Swapping residues in a minibinder against an Ehrlichia canis enzyme

The target is 2-C-methyl-D-erythritol 2,4-cyclodiphosphate synthase from Ehrlichia canis.

Target sequence: MKQHINKPTFKVGIGYDVHKFDNIEYDATNTFITICGIKINHHKKIVAHSDGDVGLHALTDAILGAVGCGSIGQHFPNTDNKWKDAKSDYFLIEAKNKAQEKGYYISNADIIIICEQPKIMPHALKMQEYIANLIKIDTSCINVKATTTEKLGFLGRKEGIAAQAIVLCCLQN

Starting binder: QRKRDMKRLERHMRSIEKTIKKAEKALEKENGTGEFEEAMIMLLDILDIFIDDLKDFLEEEAKQ

Predicted starting complex, target first:
Amino acid sequence: MKQHINKPTFKVGIGYDVHKFDNIEYDATNTFITICGIKINHHKKIVAHSDGDVGLHALTDAILGAVGCGSIGQHFPNTDNKWKDAKSDYFLIEAKNKAQEKGYYISNADIIIICEQPKIMPHALKMQEYIANLIKIDTSCINVKATTTEKLGFLGRKEGIAAQAIVLCCLQN
Amino acid sequence: QRKRDMKRLERHMRSIEKTIKKAEKALEKENGTGEFEEAMIMLLDILDIFIDDLKDFLEEEAKQ
């Protein structure tokens, strides 16, 4: 059974990312964080080498994992100044391109943002539209949801924000 | 902690006031609709964090 089953029809990937807020509080009229491509006014900044978009990072990580290309950190290491202040859109597009090089297209993805603040759900439709447009799939194939940790742990103490993503990739015909 | 929480709430209140003023200025302009919508989105973001932090503060005060 060598020649007839060398590529799975479906591949699943999982991704995770977390960033901390810095300890300085700002005027929220002048400060925002970026989550799933959408700017949300906030009184704390994300500490990151890139733009700190945990949602796009988790999805990038999931896509790379699905097609056996490792993790986001292997492709966009924070020790490489090339990626300093880089926009997370680029990482996501590159992950899609690597999936296509492997013969797969993105079928759908589910993304959960885990934080006490900011509130995510008012922005979820725009996040879904942004991501779907960026990777060129139907908006109905991207889901964004949110939850808290019920004030438990470092996320519950508002020390950071996390995201998880799962992606299904399908073999191109 | 209480003093830090009070300062945070006060900062949120000032941010809300600034955003309301931005919305009022947008209403004074002939073509200010886009600025008004932007100000309202910003106001919602800041109100959400203010209300959440206020609830946390009041909850802690009730334990006293």
């Amino acid at each position: 059974m060598k020649q007839h089953i060398n590529k799975p029809t479906f591949k699943v990937g999982i991704g995770y990312d977390v960033h901390k807020f810095d300890n300085i509080e700002y005027d929220a009229t002048n400060t925002f964080i970026t989550i799933c491509g959408i700017k949300i006014n906030h009184h704390k900044k994300i500490v990151a080498h890139s733009d700190g978009d945990v949602g796009l990072h988790a999805l990038t990580d999931a896509i790379l994992g699905a097609v056996g290309c490792g993790s986001i950190g292997q492709h966009f290491p924070n020790t490489d100044n090339k990626w300093k202040d880089a926009k997370s859109d680029y990482f996501l597009i590159e992950a899609k391109n690597k999936a296509q090089e492997k013969g797969y297209y993105i079928s759908n993805a589910d993304i959960i943002i885990i934080c006490e603040q900011p509130k995510i759900m008012p922005h979820a439709l725009k996040m879904q539209e942004y991501i779907a447009n960026l990777i060129k799939i139907d908006t109905s194939c991207i889901n964004v949801k949110a939850t808290t940790t019920e004030k438990l742990g470092f996320l519950g103490r508002k020390e950071g924000i996390a995201a998880q993503a799962i992606v299904l990739c399908c073999l191109q015909n | 902690q209480r003093k830090r929480d009070m300062k945070r709430l006060e900062r949120h209140m000032r941010s809300i006031e600034k955003t309301i003023k931005k919305a009022e200025k947008a209403l004074e302009k002939e073509n200010g609709t886009g600025e008004f919508e932007e100000a309202m989105i910003m106001l919602l973001d800041i109100l959400d964090i203010f209300i959440d932090d206020l609830k946390d503060f009041l909850e802690e005060e009730a334990k006293q």

All structures and effects described here are computed predictions, and none has been checked by experiment.

In the first trial, Ile49Leu + Asp53Gln in the binder's second helix is expected to lower affinity slightly. Leu49 adds a contact with target His42, but Gln53 loses the aspartate's hydrogen bond to target Gln117 and salt bridge to target Lys158. The lost polar contacts may outweigh the extra packing, and the starting design stays.

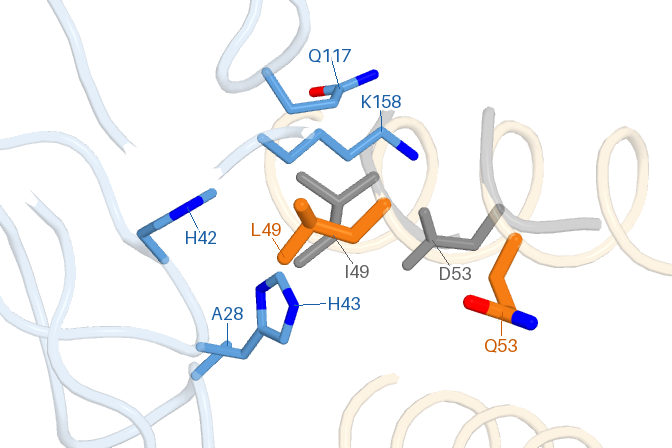
Ile49Leu + Asp53Gln near target His42, His43, Gln117 and Lys158, with old side chains gray, new ones orange and target residues blue. Here and below, any dashes link polar atoms that lie close in one sampled model; only those that persist from model to model count as bonds in the text.

For Thr19Ala + Ile46Val, the predicted call is little change in binding. Binder position 19, on the first helix, only grazes target Thr29 with either side chain. The shorter Val46 gives up packing against target Ala28 and Thr29, apparently at little cost. Neither swap is kept.

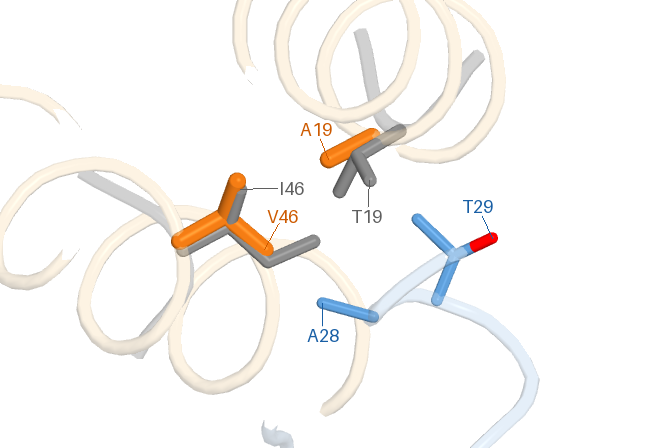
Thr19Ala + Ile46Val beside target Ala28 and Thr29.

The modelled consequence of Met42Ser + Asp48Asn is preserved binding. Ser42 trades packing against target Thr29 and Asn41 for a hydrogen bond to the latter. Asn48 stays against target Lys119 and gains a backbone hydrogen bond with target Gln117, which loses its bonds to binder Asp52 and Asp53. Gains and losses seem to cancel, and the pair is dropped.

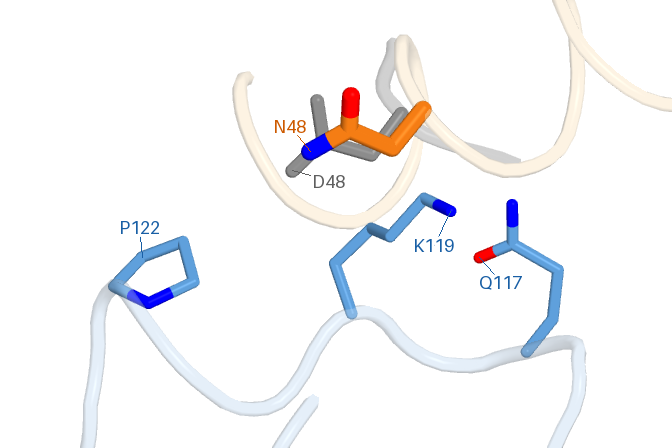
Asp48Asn with target Gln117, Lys119 and Pro122.

In the Lys18His + Asp45Leu variant, predicted recognition of the target is far poorer than in the starting design, and no reliable bound arrangement emerges. The original Lys18 pairs with target Asp27, while binder Asp45 hydrogen bonds to target His123 and the backbone of target Asn41. Leucine can make neither bond and histidine is mostly uncharged, so both swaps may hurt.

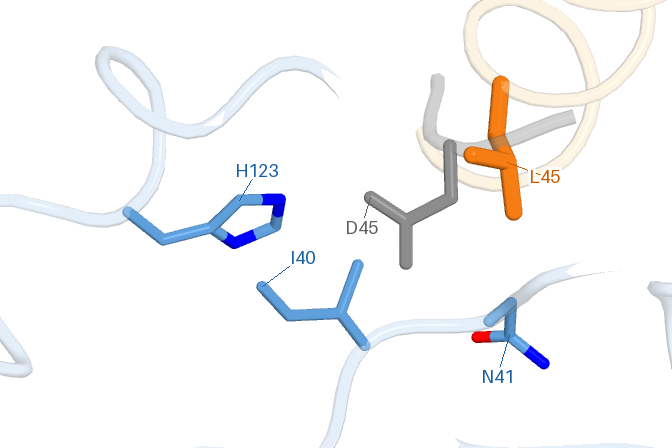
Asp45Leu with target Ile40, Asn41 and His123.

Met42Leu + Asp45Tyr is predicted to weaken binding greatly, leaving the binder's placement uncertain. Leu42 remains hydrophobic, whereas Tyr45 puts a large ring where a short acid fits against target Ile40 and Asn41. Two large losses now share a swap at binder position 45, which suggests that the aspartate matters.

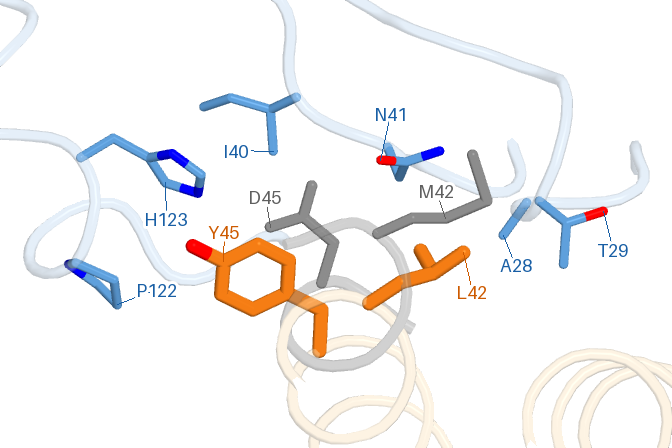
Met42Leu + Asp45Tyr among target Thr29, Ile40, Asn41 and His123.

In the Ser15Ala + Phe50Tyr variant, the computed interaction is weakened, with no dependable pose to inspect. Ala15 lacks the hydroxyl that bonds to target Asp27. Binder Phe50 has no consistent target contact, so any effect there may be indirect. This trial alone cannot separate the two.

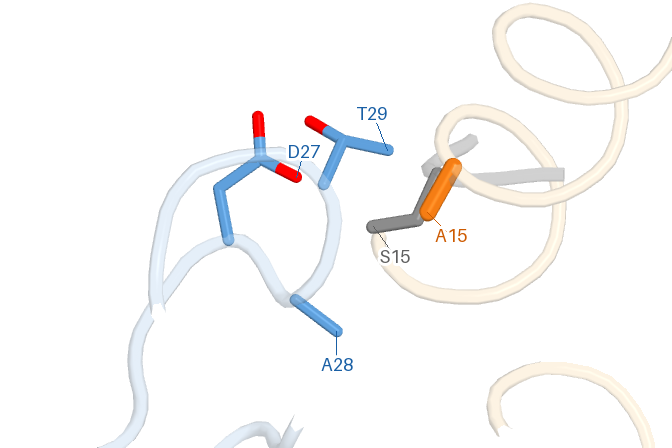
Ser15Ala beside target Asp27, Ala28 and Thr29.

Ile41Glu + Asp48Tyr, on the second helix, is expected to raise affinity. Where Ile41 only brushes target Lys126, Glu41 forms a salt bridge with it. Tyr48 keeps the contact with target Lys119 and also reaches target Pro122. Either charge pairing or broader packing could help, and this becomes the best design so far.

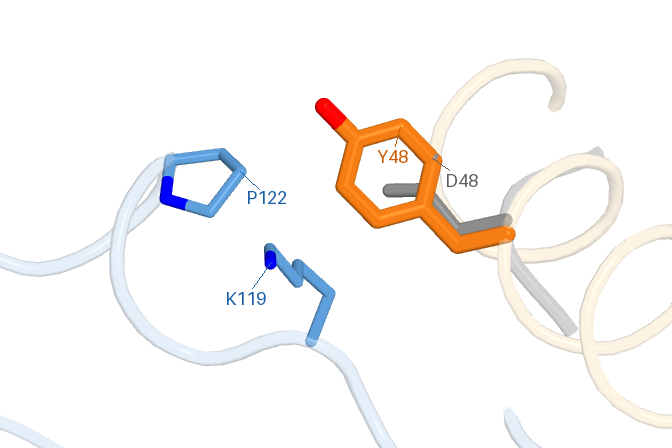
Asp48Tyr with target Lys119 and Pro122.

The predicted call on Ile49Gln + Asp53Leu is sharply reduced binding, without a trustworthy pose. A polar group replaces the isoleucine lying against target His43 and Gln117, and a hydrophobic one replaces the acid paired with target Lys158. Each site plausibly receives chemistry that suits it poorly.

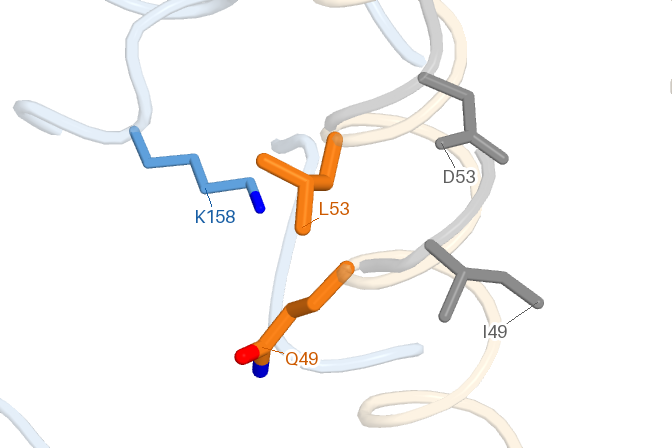
Ile49Gln + Asp53Leu with target Lys158, the old binder laid onto the new pose.

The computed consequence of Leu44Gly + Ile49Leu is slightly stronger binding. Gly44 gives up packing against target Pro122, while Leu49 adds target His42 to its contacts with target His43 and Gln117. That wider reach may supply the gain, which would point to Asp53Gln as the cost in the first trial. Both swaps join the best design so far.

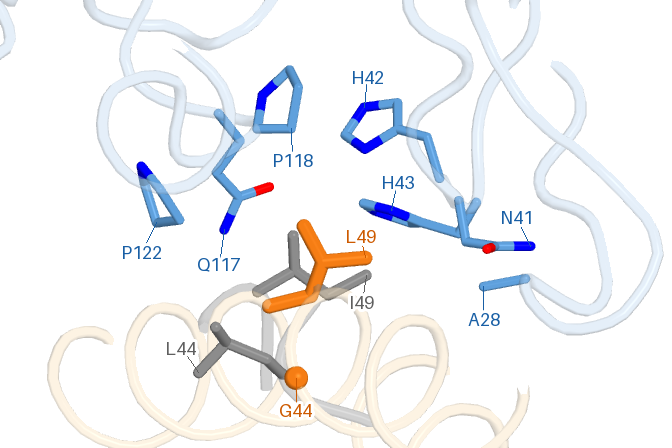
Leu44Gly + Ile49Leu with target His42, His43, Gln117 and Pro122.

With Ser15Tyr + Ile46Leu, modelled recognition is poorer than in the best design so far. Tyr15 exchanges the hydrogen bond to target Asp27 for one to the backbone of target Tyr26 and rests against that loop. Leu46 loses target Thr29, and binder Arg8 loses its salt bridge to target Glu25. The bulky ring may displace the first helix.

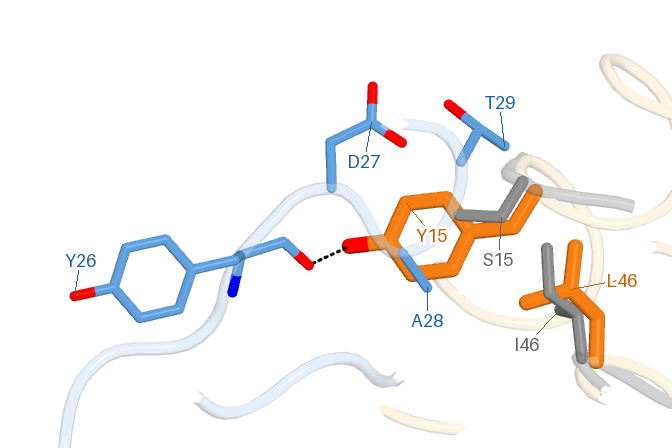
Ser15Tyr + Ile46Leu along target Tyr26, Asp27, Ala28 and Thr29.

Ser15Ala + Leu49Met is predicted to leave binding about unchanged and is not kept. Ala15 loses the bond to target Asp27, and Met49 holds target His42 and His43 but releases target Gln117. A new hydrogen bond from binder Glu41 to target His123 may compensate.

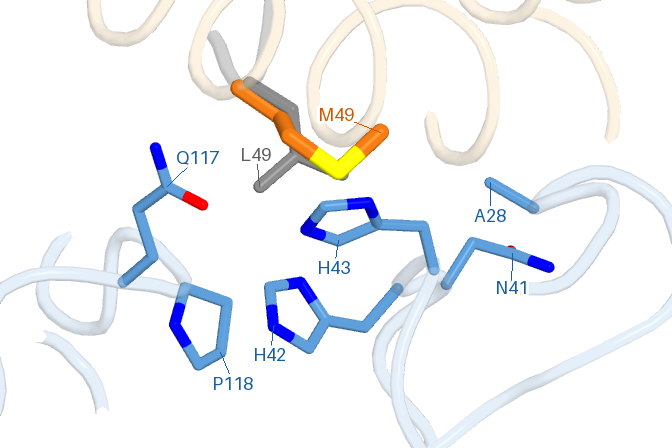
Leu49Met with target His42, His43 and Gln117.

In the Ser15Ala + Ala23Val variant, the modelled interaction is preserved, and the best design so far stands. Binder position 23 makes no lasting target contact before or after. Again the bond to target Asp27 goes and one to target His123 appears. The serine looks dispensable here, making Phe50Tyr the likelier cause of the earlier loss.

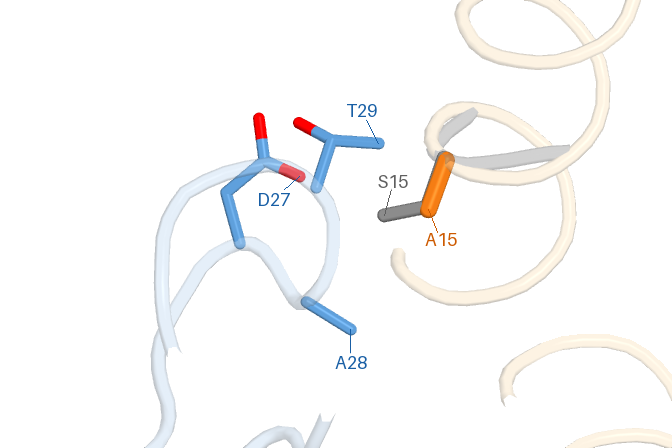
Ser15Ala near target Asp27, Ala28 and Thr29.

Tyr48Asp + Leu49Met is expected to raise affinity slightly. The restored Asp48 touches target Lys119 but not target Pro122, Met49 lets go of target Gln117, and binder Ile46 loses target Thr29. These lost contacts do not explain the gain, although an acid may suit the nearby lysine. Both swaps are carried forward.

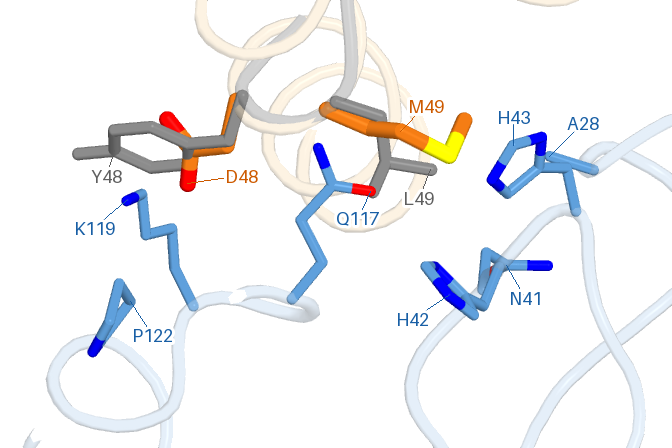
Tyr48Asp + Leu49Met with target His42, His43, Gln117, Lys119 and Pro122.

For His12Tyr + Asp53His, the prediction is greatly reduced binding. Tyr12, on the first helix, stays against target His43 and adds a hydrogen bond to it. His53 still bonds to target Gln117 but loses the salt bridge to target Lys158, suggesting that hydrogen bonding cannot stand in for the charge.

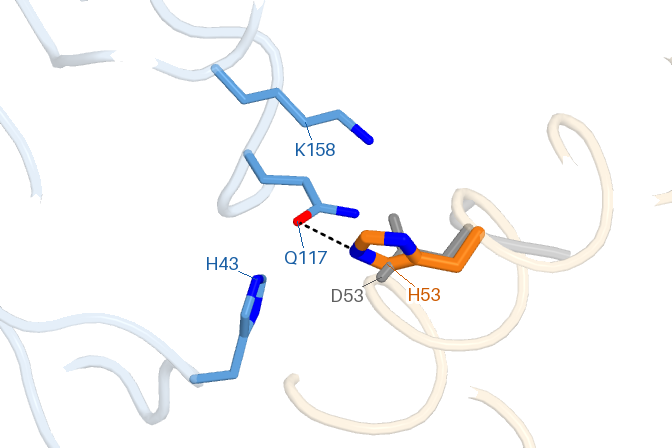
Asp53His with target His43, Gln117 and Lys158.

The expected consequence of Lys18His + Asp45Tyr is much weaker binding, and the binder cannot be placed reliably. The swaps remove the lysine paired with target Asp27 and the aspartate bonded to target Asn41 and His123. This fits a need for a small acid at binder position 45, though Lys18His may contribute.

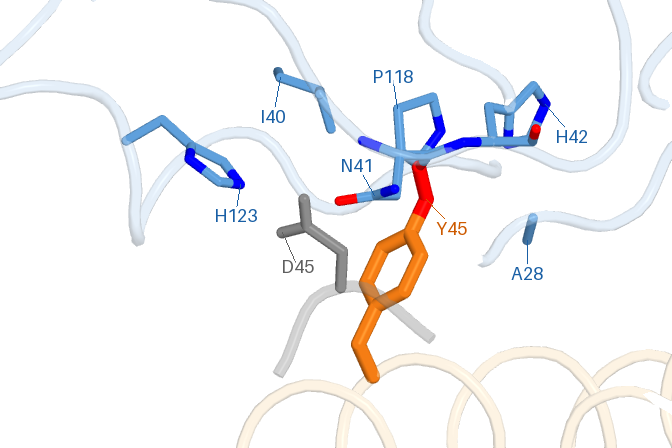
Asp45Tyr among target Ile40, Asn41, His42 and His123.

In the Arg8Lys + Glu41Ile variant, predicted recognition is far poorer than in the best design so far. Lys8 loses the salt bridge to target Glu25 and sits near the like charge of target Lys158. Binder Arg11 also loses its salt bridge to that glutamate, and Ile41 cannot pair with target Lys126. Disrupted charge pairing on both helices is the likely cause.

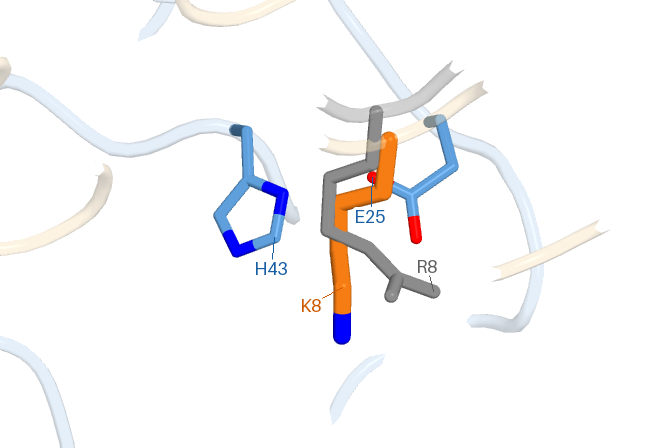
Arg8Lys with target Glu25 and His43.

Asp45Asn + Met49Leu is predicted to weaken binding. Asn45 still hydrogen bonds to target Asn41 and His123, but loses the backbone bond and the packing along the target's strand at Ile40 and Asn41. Leu49 regains target Gln117 and is tolerated in an earlier design, so suspicion falls on the asparagine.

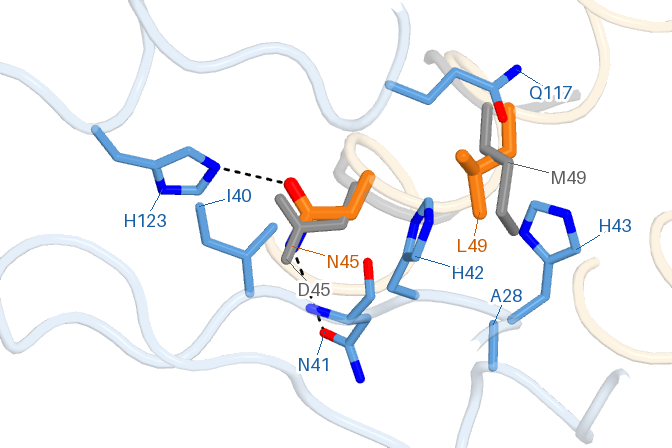
Asp45Asn + Met49Leu with target Ile40, Asn41, Gln117 and His123.

In the His12Thr + Ser15His variant, the computed interaction is greatly weakened, with no well-defined pose. Threonine may be too short to replace binder His12 against target His43, and His15 may crowd the loop where serine bonds to target Asp27.

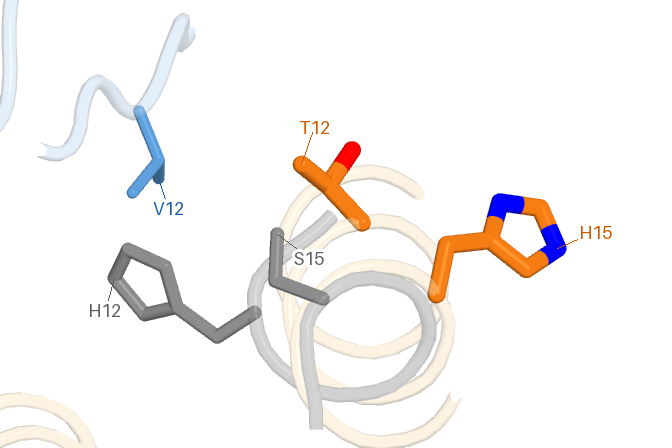
His12Thr + Ser15His with target Val12, the old binder laid onto the new pose.

The overall best design carries Ile41Glu + Leu44Gly + Ile49Met. It is predicted to bind far better than the start, with moderate confidence in its modelled interface.

Final binder: QRKRDMKRLERHMRSIEKTIKKAEKALEKENGTGEFEEAMEMLGDILDMFIDDLKDFLEEEAKQ

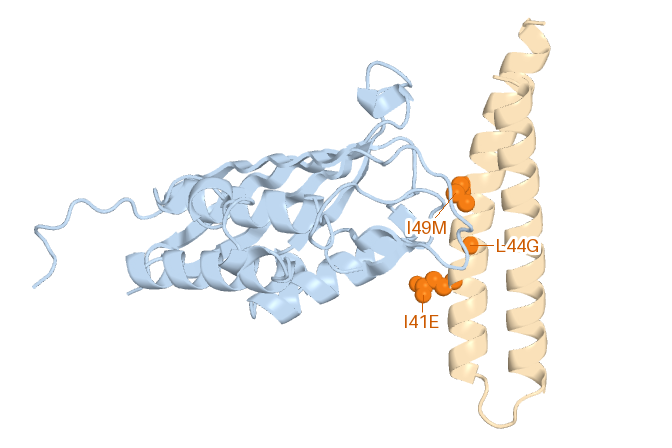
The whole final complex, with the target pale blue, the binder pale orange and side chains that differ from the start as orange spheres.

Because every trial pairs two swaps, single-position preferences remain inferences. The predictions favor an acidic second helix. Binder Asp45 fits against target Ile40, Asn41 and His123, binder Asp53 pairs with target Lys158, and every trial replacing either fares worse. Binder Glu41 adds a salt bridge to target Lys126, while binder Asp52, Asp56 and Glu59, never varied, engage the target's Lys119, Lys151 and Lys158 between them. At binder position 49, leucine or methionine suits the surface of target His42 and His43.

On the first helix, the predictions favor keeping Arg8, Arg11 and Lys18 opposite target Glu25 and Asp27, His12 against target His43, and a small residue at position 15. Binder positions 42, 44 and 48 appear more forgiving. The changes to avoid are bulk at binder positions 15 and 45, loss of the acids at 41, 45 and 53, and probably a polar side chain at 49.